# Designing a minibinder against Csm2

The target is the CRISPR system Cms protein Csm2 from Spirosomataceae.

Target sequence: MPAYNRIEFSKGWIESGITDDCIIFAEGFGSHLERNRFTTSQIRNVFGEIKRIQMSGFDKQEAKTDFLLLRPKMAYAAKRAQDKDRQATGAADFEQVMKLAHEAVKARTPNDTVRFKNFCDFIEAILAYHKAAGGRD

Starting binder sequence: MSEDWSAEEFELFAARLRKSARYLDRRIERLERRGGPDSREQAERLKAMRDRAERLARRFEARARELAAQ

Backbone model:
């Protein structure tokens, strides 16, 4: 299980809601991604897809399908990033965590809308801390 | 695609940093109630993290205002 700031990833953050441990994890993971060449452009692409799904409404079957299709898009994006820059190991680390969080949503099962909201909160926390790490200089 | 974030994105991320600071405050309060030198030391480290989150939120809010004025 991936760990950052000595906090292991927990499916509970997606299934039951964001905790203070999740925030500590997200700060460490965002900093790690910045140090390992995960770029704002790569994060923005994933964030844009997630926001599009969120704005169309996750109660709709089309939105749930778009969410399920996000997984191969994330895998392809990580592959492309590493092909462009062999030292961009953050892309693989981001995909690892995203895969676990995505699986925890359990799209097309009861209460998946609540879990999708938690997923968005989790990703947005990571993105905020990634940007913060780049902006400290 | 631009690498610069929009005003709306900076506002969103500032809101997330402020929410993070509120979560950290709750954990800091628990550590201070627990007491002891290890808990106090951890609370001080989390206070630094909370203060940085609030400072960065203010910077992101200012950048959002600058971009919205363009």
């Amino acid at each position: 299980m991936p760990a950052y700031n000595r906090i292991e990833f927990s499916k509970g953050w997606i299934e039951s809601g964001i905790t203070d441990d999740c925030i500590i994890f997200a700060e460490g993971f965002g900093s790690h991604l910045e140090r390992n060449r995960f770029t704002t452009s790569q994060i923005r692409n994933v964030f844009g897809e997630i926001k599009r799904i969120q704005m169309s409404g996750f109660d709709k079957q089309e939105a749930k399908t778009d969410f399920l299709l996000l997984r191969p898009k994330m895998a392809y994006a990580a592959k492309r990033a590493q092909d462009k820059d062999r030292q961009a190991t953050g892309a693989a680390d981001f995909e690892q965590v995203m895969k676990l969080a995505h699986e925890a949503v359990k799209a097309r099962t009861p209460n998946d809308t609540v879990r999708f909201k938690n997923f968005c909160d989790f990703i947005e926390a990571i993105l905020a801390y990634h940007k913060a790490a780049g902006g400290r200089d | 695609m631009s690498e610069d974030w929009s005003a709306e994105e900076f506002e969103l991320f500032a809101a997330r940093l402020r929410k993070s600071a509120r979560y950290l405050d709750r954990r800091i309060e628990r550590l201070e109630r627990r007491g002891g030198p290890d808990s106090r030391e951890q609370a001080e480290r989390l206070k630094a993290m909370r203060d940085r989150a609030e400072r960065l939120a203010r910077r992101f809010e200012a950048r959002a205002r600058e971009l919205a004025a363009q």

All structures and binding outcomes here are computed predictions, and none comes from an experiment.

## Along the binder's two helices

Problem: What does the charge reversal E9R do in the binder's first helix?

Solution: The variant is predicted to bind more weakly. E9 forms a salt bridge with target R44, so arginine probably turns attraction into repulsion, though the variant yields no reliable structure to inspect.

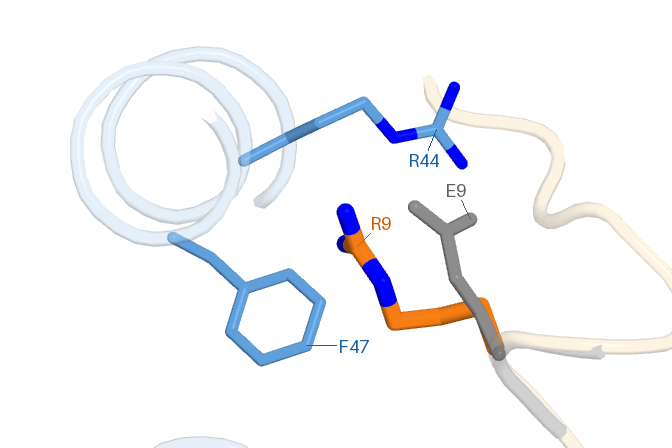
E9R near target R44 and F47, with the old side chain gray, the new one orange and target residues blue. In every panel, a dashed line is a polar contact in that particular model; the text goes by what most predictions agree on, which may be fewer bonds.

Problem: How does A53K, in the second helix, fare?

Solution: Predicted binding is much weaker. The alanine only grazes target Y129, and the lysine variant cannot be placed with confidence. A long, charged side chain may not fit there.

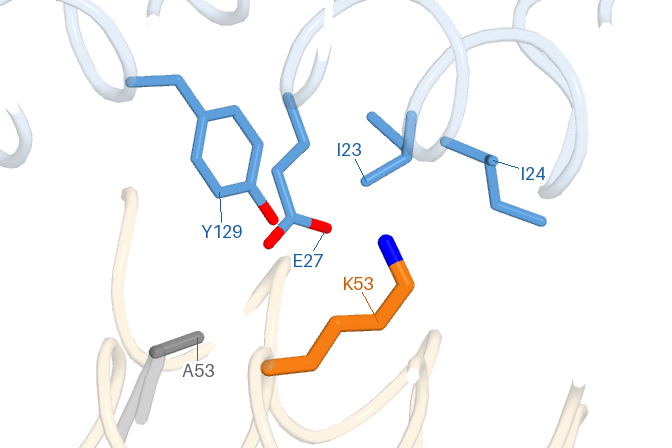
A53K with target I23, I24, E27 and Y129.

Problem: What follows from R27Q in the first helix?

Solution: Predicted binding is about the same, so the starting design remains the parent sequence. Glutamine gives up the salt bridges to target D20 and D21 but still rests against D20, while binder L56 gains contact with target Y129. The charge appears dispensable here.

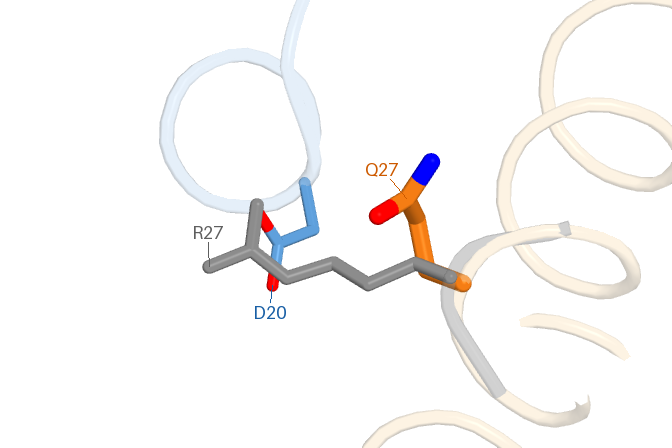
R27Q beside target D20.

Problem: What does L46E do in the second helix?

Solution: This variant is predicted to bind more weakly. Leucine lies against target I24. No dependable model shows the glutamate, but an acid plausibly makes a poor partner for that hydrophobic side chain.

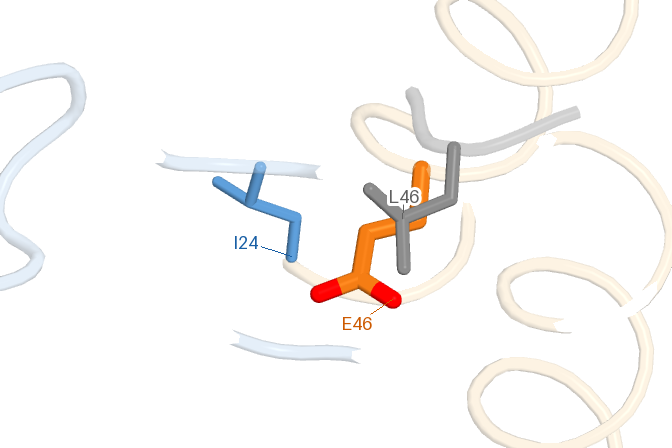
L46E beside target I24.

Problem: How does Q42R, also in the second helix, compare?

Solution: It is predicted to bind more tightly and becomes the parent sequence. Glutamine has no lasting target contact, whereas arginine forms salt bridges with target D20 and D21. Matching this acidic patch seems to outweigh the contact lost between binder Y23 and target I18.

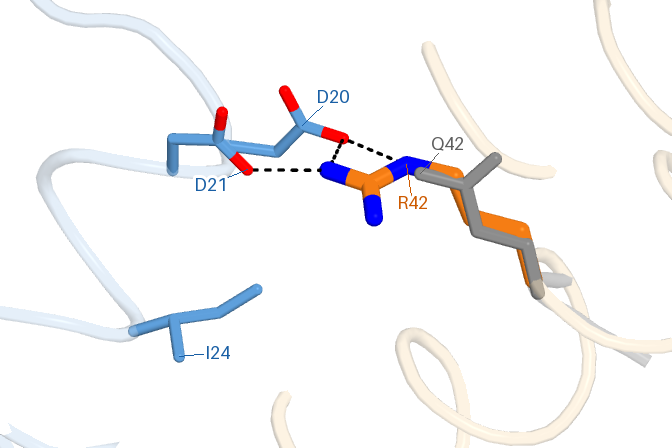
Q42R with target D20, D21 and I24.

Problem: What happens with R42L at the same position?

Solution: Weaker binding is predicted, and R42 stays. The variant's placement is uncertain, but leucine cannot form salt bridges with target D20 and D21, which likely explains the drop.

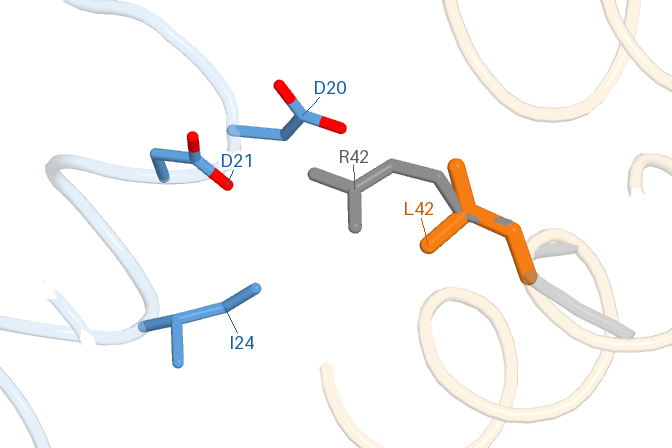
R42L with target D20, D21 and I24.

## The N-terminal loop and the helical faces

Problem: What is the effect of W5L in the binder's N-terminal loop?

Solution: The variant is predicted to bind much more tightly and is carried forward. Tryptophan touches target I43, R44 and K131, while leucine sits against T40 and K131. Binder F13 now reaches target I43 and K131, although binder M49 loses target E27. The smaller side chain may let F13 settle more closely onto the target.

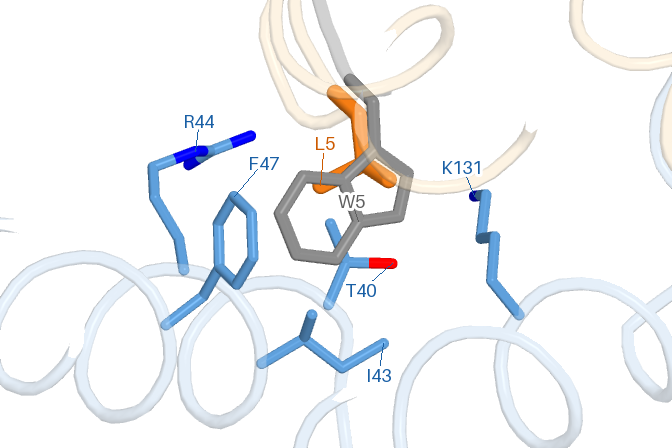
W5L among target T40, I43, R44, F47 and K131.

Problem: With L5 in place, how does R42F fare in the second helix?

Solution: Binding is predicted to be much weaker. Phenylalanine merely brushes target I24, and the salt bridges to target D20 and D21 vanish. Binder Y23 also loses target T19 and D20 while regaining I18. With glutamine and leucine also trailing arginine, position 42 appears to need the positive charge.

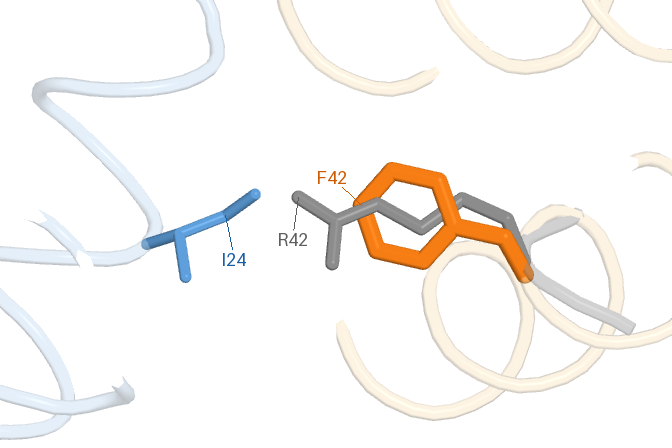
R42F near target I24.

Problem: What does L12M change in the first helix?

Solution: Predicted affinity hardly moves, and L12 stays. Methionine keeps the contact with target F47 and also reaches target K51. Either hydrophobic side chain seems adequate against the aromatic ring.

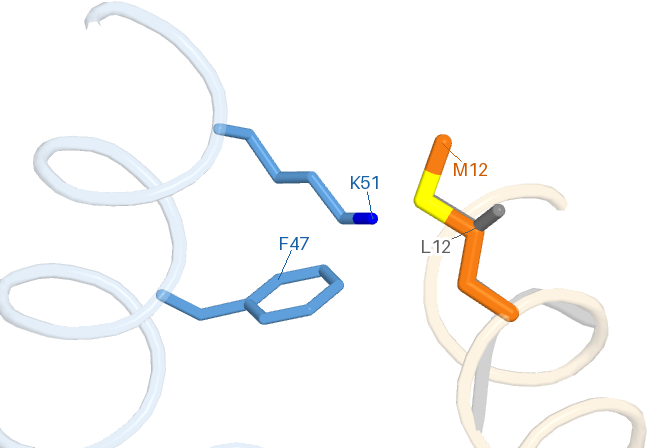
L12M with target F47 and K51.

Problem: How does E9D, a shorter acid in the first helix, compare?

Solution: It is predicted to bind much more weakly. Aspartate retains the salt bridge to target R44 and the contact with F47, and even adds a bridge to target K51, so its own contacts do not explain the result. Elsewhere, binder D4 loses its salt bridge to target K131, and binder F13 loses target I43. The shorter reach may pull the neighboring interface out of position.

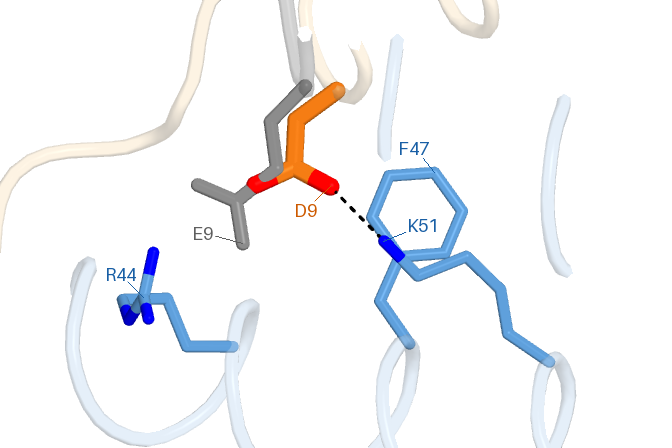
E9D with target R44, F47 and K51.

Problem: What comes of L5K in the loop?

Solution: Much weaker binding is predicted. Leucine lies against target T40 and K131, but lysine finds no stable partner. Binder D4, E9 and F13 also lose contacts with target K131, F47 and I43, respectively. A positive charge is probably unwelcome near target R44 and K131.

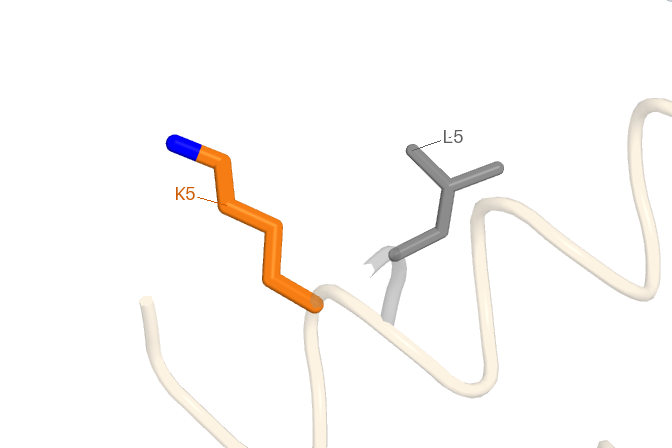
L5K, with no target residue close enough to be drawn.

## The second helix

Problem: What does the substitution F60V do toward the end of this helix?

Solution: The variant is predicted to bind more weakly. Phenylalanine spans target K131 and A132, while valine reaches only A132. New contacts elsewhere, including a hydrogen bond from binder R59 to the backbone of target A132, apparently do not replace the ring's coverage.

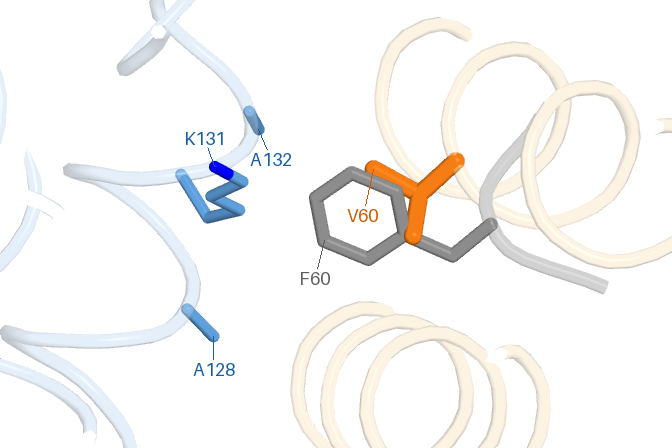
F60V with target A128, K131 and A132.

Problem: How does R52N fare, midway along the helix?

Solution: Predicted binding is essentially unchanged, and the parent sequence keeps R52. Arginine forms a salt bridge with target E27, whereas asparagine makes no persistent contact. That bridge may contribute little, as is common when water competes for the charges.

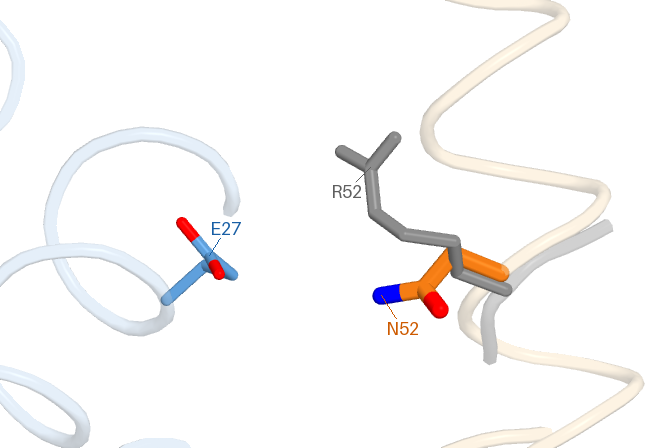
R52N near target E27.

Problem: What about M49Y, one turn away?

Solution: Tighter binding is predicted, and Y49 joins the parent sequence. Methionine touches target I23 and I24, while tyrosine covers I24 and E27. Binder R52 also gains packing against target E27, though binder K19 loses a salt bridge to target D121. A broad ring with a polar tip may suit this boundary between hydrophobic and charged surface.

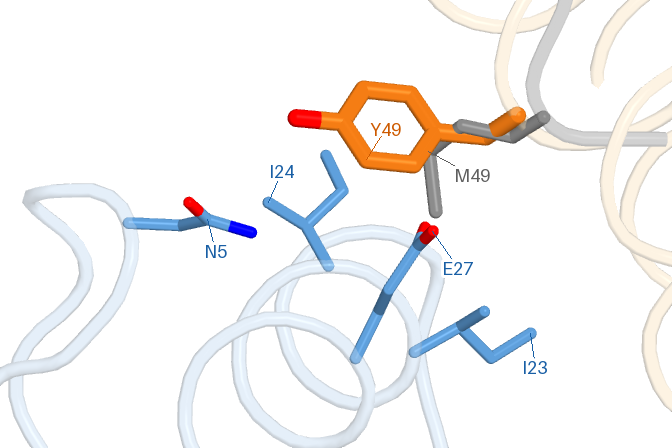
M49Y with target N5, I23, I24 and E27.

## Across the shared face of the helices

Problem: What does L24Y do in the first helix?

Solution: This variant is predicted to bind more weakly. Tyrosine keeps leucine's contacts with target D20 and I23 and adds I24, but binder Y49 loses target E27 and binder L5 loses target T40. The extra bulk may shift how the whole binder sits.

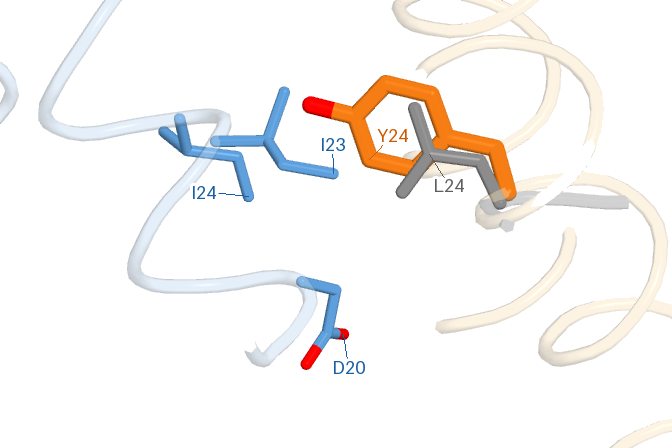
L24Y with target D20, I23 and I24.

Problem: How does L12F, in the same helix, compare?

Solution: Predicted binding stays level, so L12 remains. Phenylalanine keeps target F47 and adds E124. Binder K19 regains its bridge to target D121, while binder F13 loses target K131. As with methionine, a wider reach from position 12 brings no evident benefit.

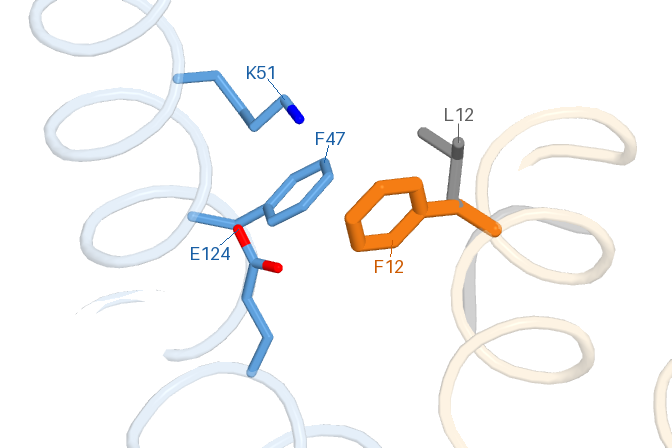
L12F with target F47, K51 and E124.

Problem: What is the result of R52L in the second helix?

Solution: The variant is predicted to bind about as tightly as the parent sequence and is not adopted. Leucine still leans on target E27 without the salt bridge, again suggesting that this charge pair is optional.

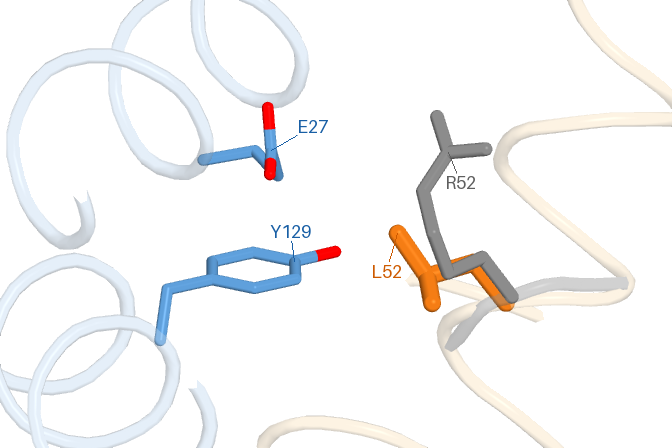
R52L with target E27 and Y129.

Problem: What happens when S2D in the loop, F10Y and S20L in the first helix, and L56I in the second are combined?

Solution: The combination is predicted to bind more tightly and is kept. Binder S2 only skims target R44, and D2 has no regular partner. Y10 preserves the contact with target K131, as I56 does with target Y129 and A132. L20 keeps serine's contact with target I23 and adds Y129, while binder R16 loses target A125. Leucine plausibly fills a hydrophobic patch better than serine, but no substitution here is tested alone, so none can take the credit.

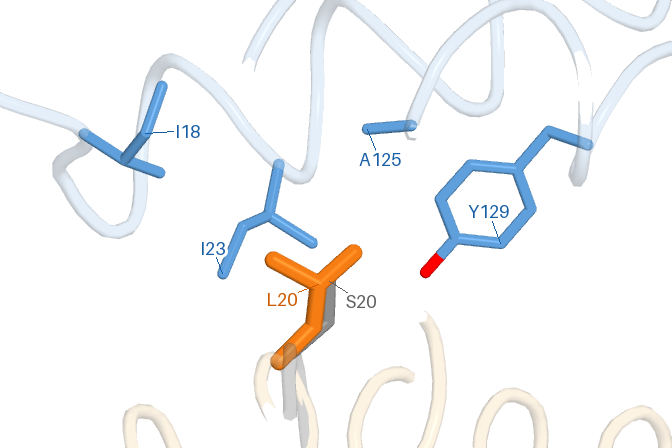
S20L with target I18, I23, A125 and Y129.

## The whole interface

The best design overall carries S2D, W5L, F10Y, S20L, Q42R, M49Y and L56I. It is predicted to bind much more tightly than the starting design, and its interface is modelled with confidence.

Final binder sequence: MDEDLSAEEYELFAARLRKLARYLDRRIERLERRGGPDSRERAERLKAYRDRAERIARRFEARARELAAQ

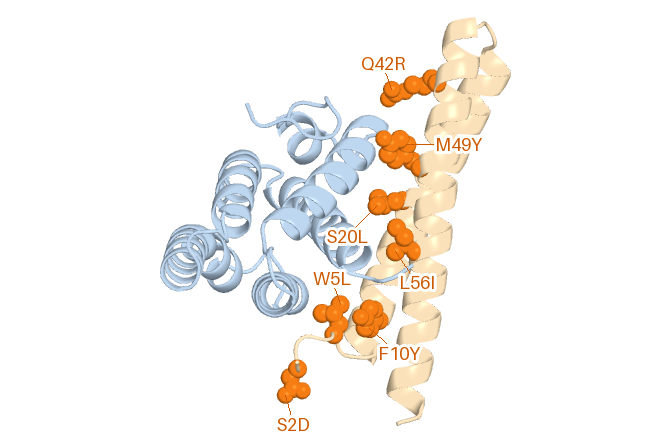
The final complex, with the target pale blue, the binder pale orange and side chains that differ from the start as orange spheres.

The predictions favor a hydrophobic center flanked by matched charges. In the center, binder F13, L17, L20 and I56 together cover target I23, I43, F47, L127, A128, Y129 and A132. Around them, the preferred side chains are leucine at binder positions 5, 24 and 46, tyrosine at 49, a small alanine at 53 and phenylalanine at 60.

The best-supported charges are binder R42, facing target D20 and D21, and binder E9, facing target R44, where length appears to matter as well as charge. Binder R16 pairs with target D121 and E124, although no variant tests it. Binder position 12 accepts leucine, methionine or phenylalanine, and positions 27 and 52 can each lose their charge with little predicted effect.

The predictions disfavor lysine at binder positions 5 and 53, glutamate at 46, uncharged residues at 42, a shortened or reversed charge at 9, bulky rings at 5 and 24, and a smaller side chain at 60.